A phenylalanine in a loop, next to an alanine and flanked by two strands, was the most distinctive residue of the target site. The target was a PilZ domain-containing protein from an unclassified Candidatus Aminicenantes, and the sequence may represent just one of its domains.

Target: MKNKNHQSPKRTVRPELTDGFHLPLPMEVEGKDAFGQNFKEKTSLTYISHYGSSFFLKTPVTLGEILRLSIDLPPKLTDNQPLKLILKGEVIFIENSRSQDGGRRVSTKFRSKYIIAPEKD

Starting binder, a 124-residue nanobody: QVQLQESGGGLVQTGGSLRLSCKASGRTVSYLLFAWSRQAPGKQREFVASIYWSDGSTYYSGSVKGRFTVSRDNAKETVYLQMNDLKPEDSAVYYCAALDENYYPRSINDFQYWGRGTQVTVSS

Co-folded model of the target and the binder:
């Protein structure tokens, strides 16, 4: 219940608009790849809404996989503290075309409440 | 249709190196994703490494990352697997495989074209 009403975006992205936001924040994604191995990849958030997020991912993943997302929050929202938004997302869409850097746009639907945590060592 | 032929396998001592080659023929390689897989007796086939021909993007299994390098030679239409710091658990038949890059692989078993394999044996 806390963090929803204040000057910050809170545990969930505010959904007052019907659309999400195109917000290029640094992030880290981890989970299992399409070959069954653990992976961790640094990338950038491209879109976030109340219900999910999109980002580019070079690691091949499968539909239905649950990924851990760790998104760097903007300093303006954290009083210049290095805080991260942490959630789990289920892969619901993988864009077929590859970007110039070899990745594909992946969209996730959130499957957990978010946690705001400090950046660790 | 694409035909793949592996070479370069053999017997090597622990800590040694081998370089495998995969020669592709039949159609233009420019739209292919190449992968190396391996299979030891009584075990399932496992992914080793892959490379997109078009841009050279690579991906490695965790068990070989840092020890193996996949690369390509455009002029020879050949994919290589440089295997360094070999261990007995790397012993297997190594297979080259290819997939049209417009298909998204969901497992190593989704690859369309396969070579006959080359044996790698790492002795203690």
């Amino acid at each position: 219940m806390k963090n929803k009403n204040h000057q910050s975006p809170k545990r969930t992205v505010r959904p007052e608009l019907t659309d999400g936001f195109h917000l290029p924040l640094p992030m880290e994604v981890e989970g299992k790849d399409a070959f069954g191995q653990n992976f961790k990849e640094k990338t950038s958030l491209t879109y976030i809404s109340h219900y999910g997020s999109s980002f580019f991912l070079k690691t091949p993943v499968t539909l239905g996989e649950i990924l851990r997302l760790s998104i760097d929050l903007p300093p303006k929202l954290t009083d210049n503290q290095p805080l991260k938004l942490i959630l789990k997302g289920e892969v619901i869409f993988i864009e077929n075309s590859r970007s110039q850097d070899g990745g594909r746009r992946v969209s996730t639907k959130f499957r957990s409440k978010y946690i705001i945590a400090p950046e660790k060592d | 249709q694409v035909q793949l032929q592996e070479s370069g396998g053999g017997l090597v001592q622990t800590g040694g190196s081998l370089r495998l080659s995969c020669k592709a023929s039949g159609r233009t390689v420019s739209y292919l994703l190449f992968a190396w897989s391996r299979q030891a007796p009584g075990k399932q086939r496992e992914f080793v490494a892959s490379i997109y021909w078009s841009d050279g993007s690579t991906y490695y299994s965790g068990s070989v990352k840092g020890r193996f390098t996949v690369s390509r030679d455009n002029a020879k239409e050949t994919v290589y697997l440089q295997m360094n710091d070999l261990k007995p658990e790397d012993s297997a038949v190594y297979y080259c495989a290819a997939l049209d890059e417009n298909y998204y692989p969901r497992s190593i078993n989704d690859f369309q074209y396969w070579g006959r394999g080359t044996q790698v044996t790492v002795s203690s």

Every structure and every effect on binding here was a computational judgment of a modelled interface, not a measurement. Residues were numbered sequentially along each chain, not by an antibody scheme. A script chose the mutations, applying each set to the working design, the best binder up to that point.

## Trial 1: L99→I

The binder's L99 lay in CDR3, and its contacts were unknown because the starting nanobody could not be placed reliably on the target. The predicted affinity flag for L99→I was up, and the variant became the working design. I99 made no consistent target contact, so the interface did not explain the gain. The β-branched side chain may have helped indirectly by shaping the base of the loop.

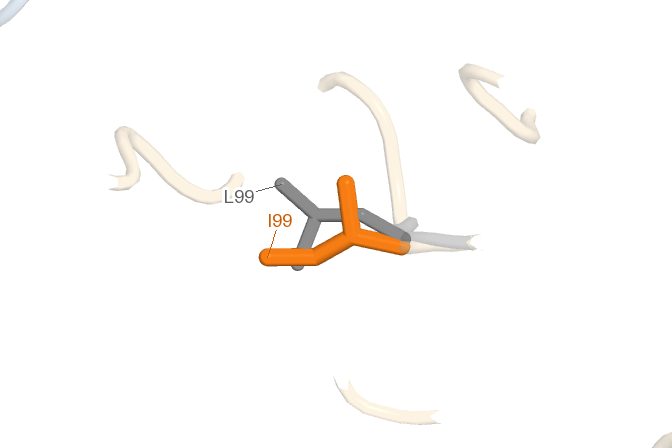
L99→I, with the old side chain gray and the new one orange; target residues, blue in these close-ups, are too distant to appear. Throughout, dashed lines are the polar contacts of just the one model drawn; some don't hold up in repeat predictions, and the text doesn't count them.

## Trial 2: Y52→F

The binder's Y52, in CDR2, rested against the target's R98 and R104. With Y52→F, predicted engagement remained steady, and the working design was unchanged. F52 only grazed the two arginines, which suggested that the tyrosine hydroxyl contributed little and a plain aromatic ring sufficed.

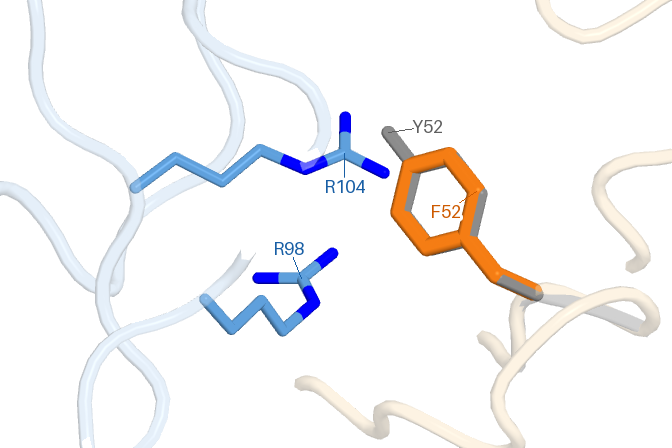
Y52→F beside the target's R98 and R104.

## Trial 3: Y52→R/Y104→P/I108→L

Besides Y52 by the target's arginines, this trial changed two binder residues in CDR3. Y104 lay against the target's T62, L63 and I94 and hydrogen-bonded to T62 through its backbone, while I108 brushed the target's A34 and F35. The variant was flagged as probably far looser than the working design and was dropped. It had no dependable binding geometry. Charge repulsion at position 52 and the loss of a ring and backbone NH at 104 were plausible causes, but no mutation was isolated.

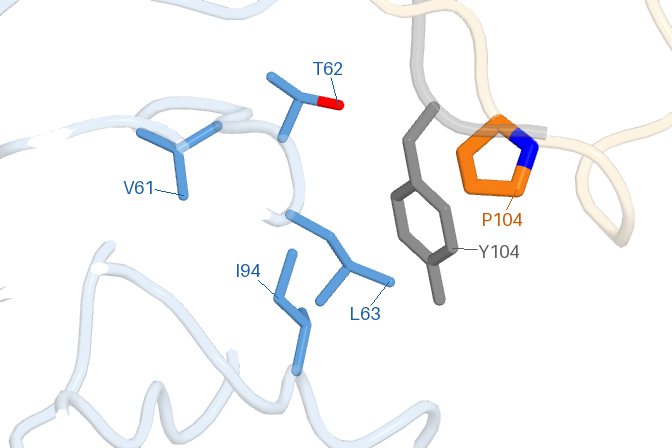
Y104→P overlaid on the earlier pose, with the target's V61, T62, L63 and I94.

## Trial 4: D55→E

The binder's D55, in CDR2, formed a salt bridge with the target's R98. My read on D55→E was a probable loss in affinity, so D55 stayed. The variant could not be placed with confidence. Glutamate kept the charge but added a methylene, suggesting that the carboxylate's position mattered too.

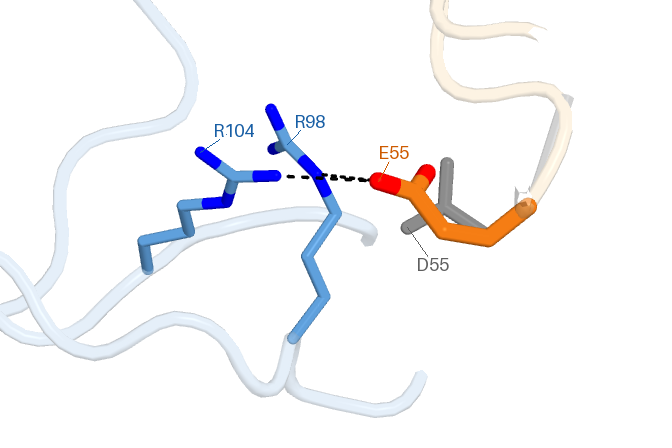
D55→E with the target's R98 and R104.

## Trial 5: Y59→K

The binder's Y59, in CDR2, hydrogen-bonded to the target's D33 and nestled among D33, F35, T59 and P60. The Y59→K variant was predicted to be a much weaker binder than the working design and was discarded. Its pose was uncertain. Lysine could in principle pair with an aspartate, but a flexible charged chain probably could not replace the ring's broad contact.

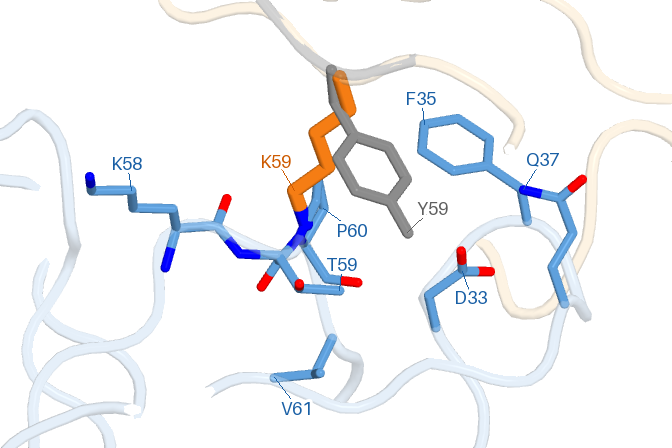
Y59→K overlaid on the earlier pose, near the target's D33, F35, T59 and P60.

## Trial 6: L33→W

The binder's L33, in CDR1, only skimmed the target's F35. The computed affinity flag for L33→W was up, and the mutation was carried forward. W33 pressed against the target's F35 and P60. The binder's I108 also settled onto F35, while its framework F47 lost contact with the target's Q37. The indole probably covered nonpolar surface that leucine had been too small to reach.

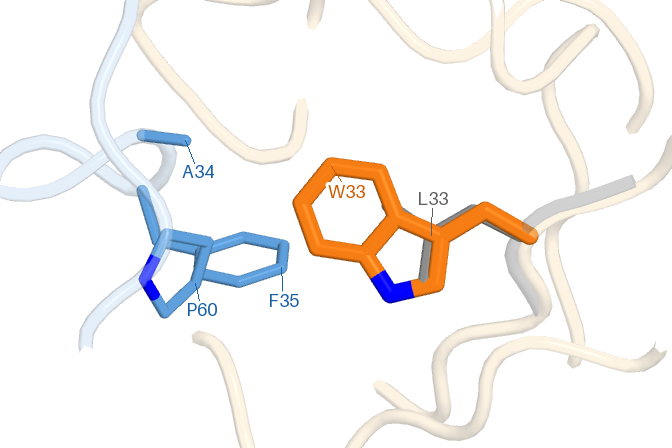
L33→W with the target's A34, F35 and P60.

## Trial 7: Y52→W

The binder's Y52 still leaned on the target's R98 and R104. With Y52→W, modelled engagement intensified, and the variant became the working design. W52 kept the target's R98 and exchanged R104 for P60. The larger ring system probably spanned the proline and arginine, both good partners for an aromatic face, better than tyrosine or phenylalanine could.

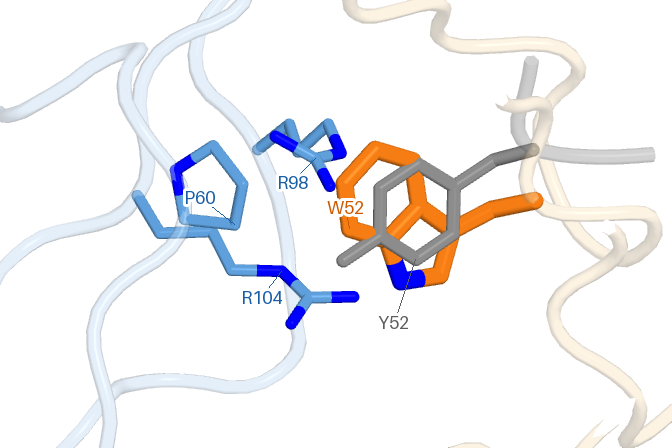
Y52→W with the target's P60, R98 and R104.

## Trial 8: Y59→N

The binder's Y59 retained its hydrogen bond to the target's D33 and its contacts with F35, T59 and P60. Y59→N was flagged as probably much looser than the working design, and tyrosine stayed. No reliable pose emerged. Asparagine could donate a hydrogen bond but was short and, like lysine, lacked the ring that this patch seemed to need.

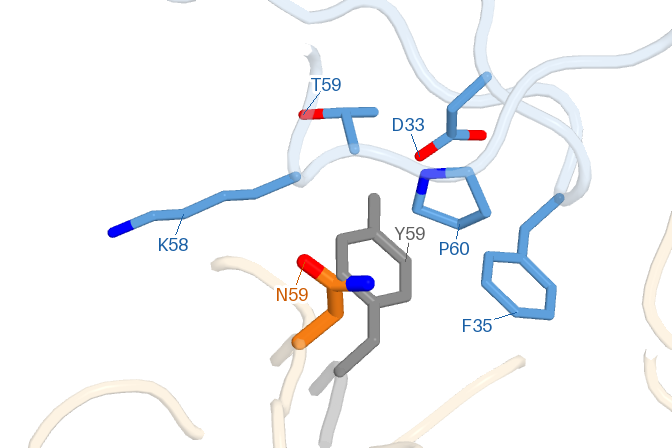
Y59→N with the target's D33, F35, K58, T59 and P60.

## Trial 9: S107→G

The binder's S107, in CDR3, shared a backbone-to-backbone hydrogen bond with the target's A34. My read on S107→G was probably no real difference in affinity, and it was not adopted. G107 kept that bond, which needed no side chain, although the pose shifted. The binder's N102 and Y104 gained hydrogen bonds to the target's N96, and Y104 another to the backbone of I94. The binder's S57 and R106 lost theirs to the target's R98 and G36, respectively, perhaps cancelling the gains.

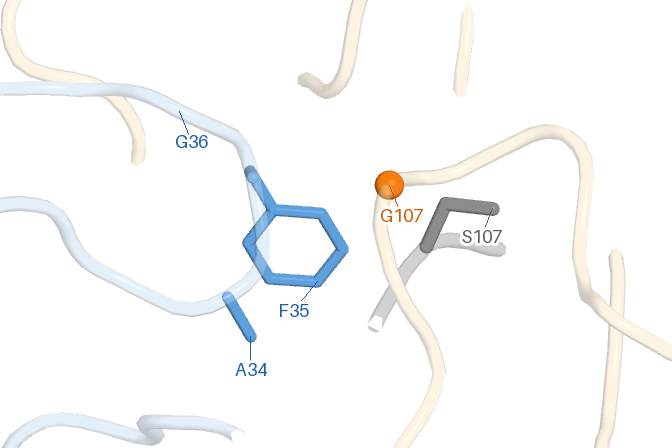
S107→G with the target's A34, F35 and G36.

## Trial 10: P105→V

The binder's P105, in CDR3, lightly touched the target's A34 and T62. The P105→V variant was predicted to bind about as well as the working design, which stood. V105, with the backbone NH that proline lacks, hydrogen-bonded to the target's T62, but the binder's Y104 lost its hold on that residue. The binder's G62 and N102 gained bonds to the target's Q37 and N96, while its R106 lost the bond to the target's G36. The changes appeared to balance.

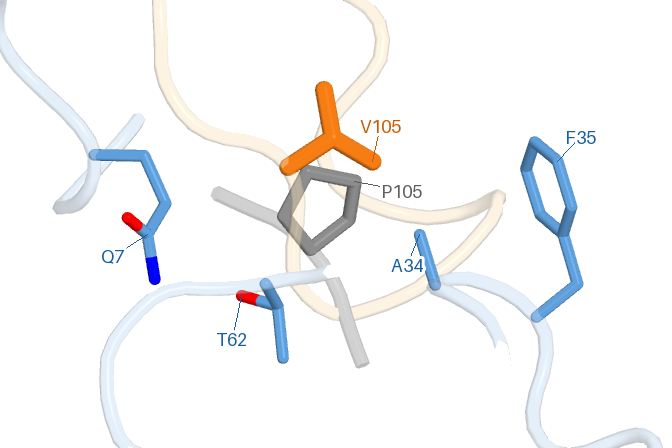
P105→V with the target's Q7, A34, F35 and T62.

## Trial 11: S107→N

The binder's S107 again met the target's A34 backbone to backbone. The predicted affinity flag for S107→N was flat, so serine remained. N107 preserved the bond, as glycine had, consistent with the main chain doing the work here.

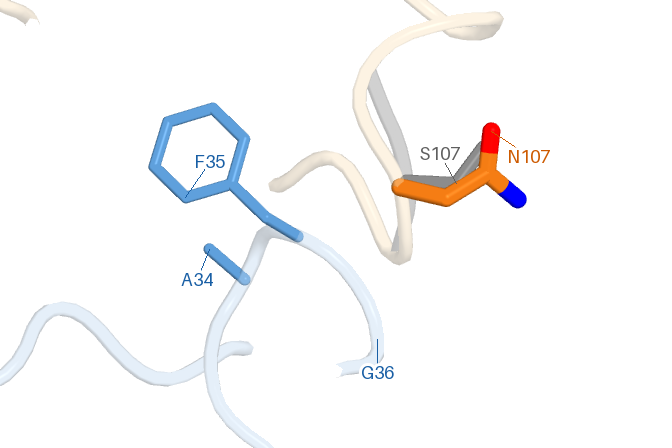
S107→N with the target's A34, F35 and G36.

## Trial 12: D55→N/P105→I/S107→T

In the binder, D55 paired with the target's R98, P105 grazed A34 and T62, and S107 bonded to A34. The variant's predicted engagement faded sharply, and it was set aside. N55 lost the salt bridge, and the binder's S57 also let go of the target's R98. I105 lay against the target's A34 and F35, but T107 lost its bond to A34 and Y104 its bond to T62. New backbone bonds from the binder's G62 and E101 to the target's Q37 and R104 apparently did not compensate. The missing charge was a plausible cause, though not separable from the CDR3 changes.

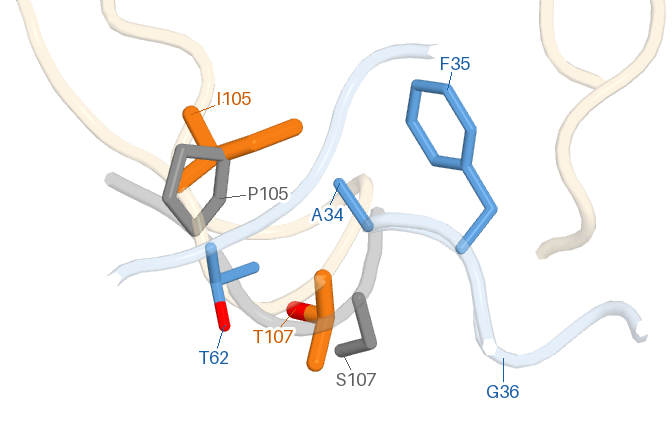
P105→I/S107→T with the target's A34, F35, G36 and T62.

## Trial 13: D55→Y

The binder's D55 still held its salt bridge to the target's R98. D55→Y was flagged as probably far looser than the working design and was rejected. The variant found no trustworthy placement. Tyrosine removed the charge and added bulk; together with the glutamate result, this pointed to a preference for a short acidic side chain.

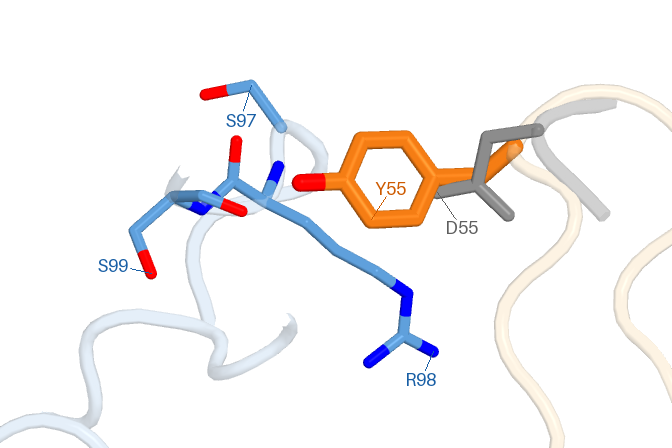
D55→Y overlaid on the earlier pose, with the target's S97, R98 and S99.

## Trial 14: I108→W

The binder's I108 sat against the target's F35. My read on I108→W was a probable large loss in affinity, and isoleucine stayed. The binding geometry became uncertain. With the binder's W33 and Y59 already around F35, there may have been no room for another large ring.

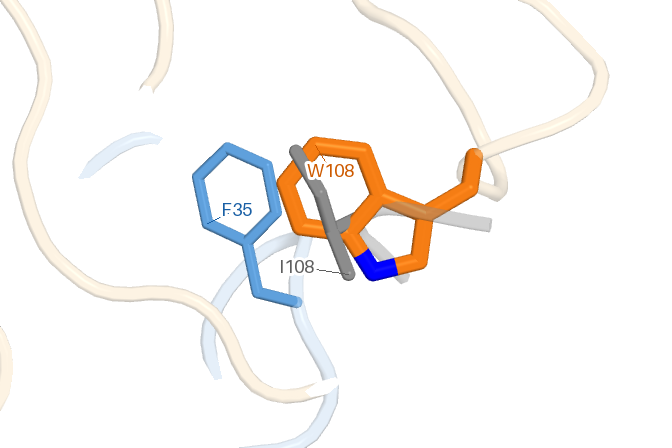
I108→W beside the target's F35.

## Trial 15: Y103→N

The binder's Y103, in CDR3, made only glancing contact with the target's Q7 and S8. The Y103→N variant was computed to be about as effective a binder as the working design, which was retained. N103 had no lasting target contact, suggesting that this peripheral ring had added little.

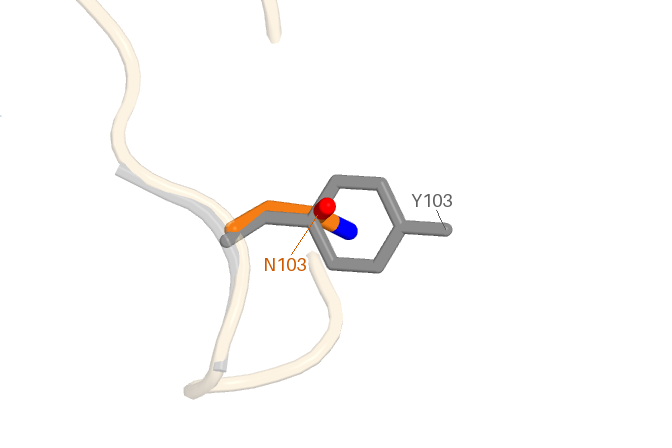
Y103→N, with no target residue near enough to be drawn.

## Trial 16: P105→V/R106→K/S107→G

In the binder's CDR3, P105 grazed the target's A34 and T62, and S107 bonded to A34. Between them, R106 lay against the target's T62, formed a salt bridge with E65 and hydrogen-bonded to the backbones of G36 and L63. The predicted affinity flag was up, and all three mutations entered the working design.

The pose shifted. V105 took over the backbone bond to the target's T62 as Y104 left that residue, K106 kept only the T62 contact, and G107 held the A34 bond. The binder's Y104 gained a bond to the backbone of the target's I94, and its G62 one to the target's Q37. P105→V and S107→G had each been neutral alone, but R106→K was never tested alone, so the credit belonged to the combination. The loop may have seated better, though the contacts did not clearly explain the gain.

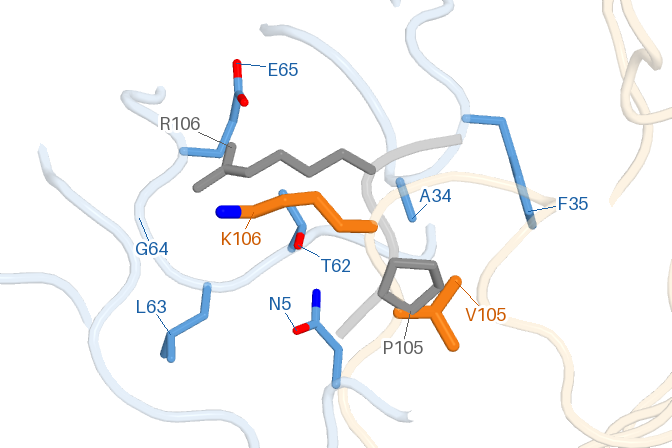
P105→V/R106→K near the target's A34, F35, T62, L63 and E65.

## Trial 17: W52→H

The binder's W52 lay across the target's P60 and R98. With W52→H, modelled engagement fell steeply, and tryptophan stayed. The variant could not be positioned reliably. Histidine's smaller, more polar ring probably offered too little of the nonpolar face that phenylalanine, tyrosine and tryptophan had supplied.

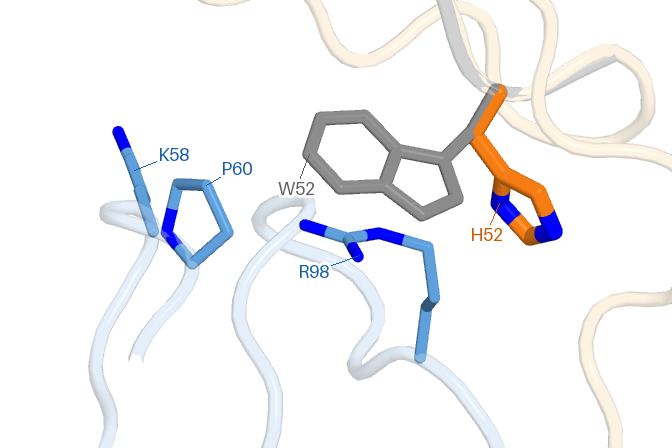
W52→H overlaid on the earlier pose, with the target's K58, P60 and R98.

## The resulting design

The best design came from trial 16 and carried L33→W/Y52→W/L99→I/P105→V/R106→K/S107→G. It was predicted to bind far better than the starting nanobody, with moderate confidence in the modelled interface.

Final sequence: QVQLQESGGGLVQTGGSLRLSCKASGRTVSYLWFAWSRQAPGKQREFVASIWWSDGSTYYSGSVKGRFTVSRDNAKETVYLQMNDLKPEDSAVYYCAAIDENYYVKGINDFQYWGRGTQVTVSS

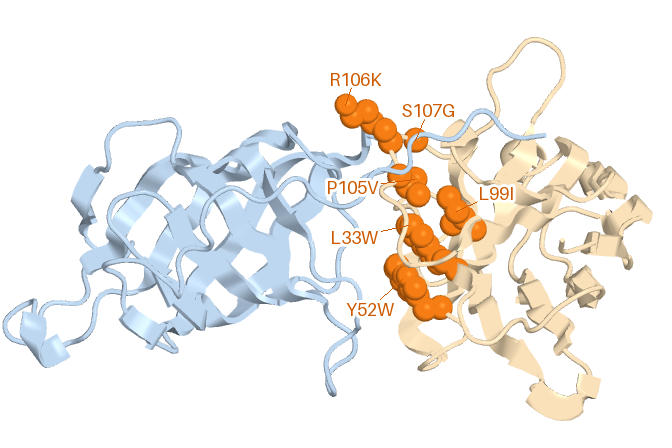
The final complex, with the target pale blue, the binder pale orange and side chains that differ from the start as orange spheres.

## What the target wanted

The predictions favored a nonpolar enclosure for the target's F35, supplied by the binder's W33, F47, Y59, I108 and F111. At the binder's position 59 they favored tyrosine, which combined a ring with a hydrogen bond to the target's D33. Around the target's P60 and R98, they favored tryptophan at binder position 52 and aspartate at 55 for the salt bridge.

In CDR3, the favored design had isoleucine at 99, away from the interface, and Y104 against the target's P9, L63 and I94. Binder positions 105 and 107 bonded through their backbones to the target's T62 and A34, and did best as valine and glycine together with K106. Position 103 appeared tolerant.

The predictions argued against lysine or asparagine at binder position 59, histidine at 52, a longer or uncharged side chain at 55, and tryptophan at 108.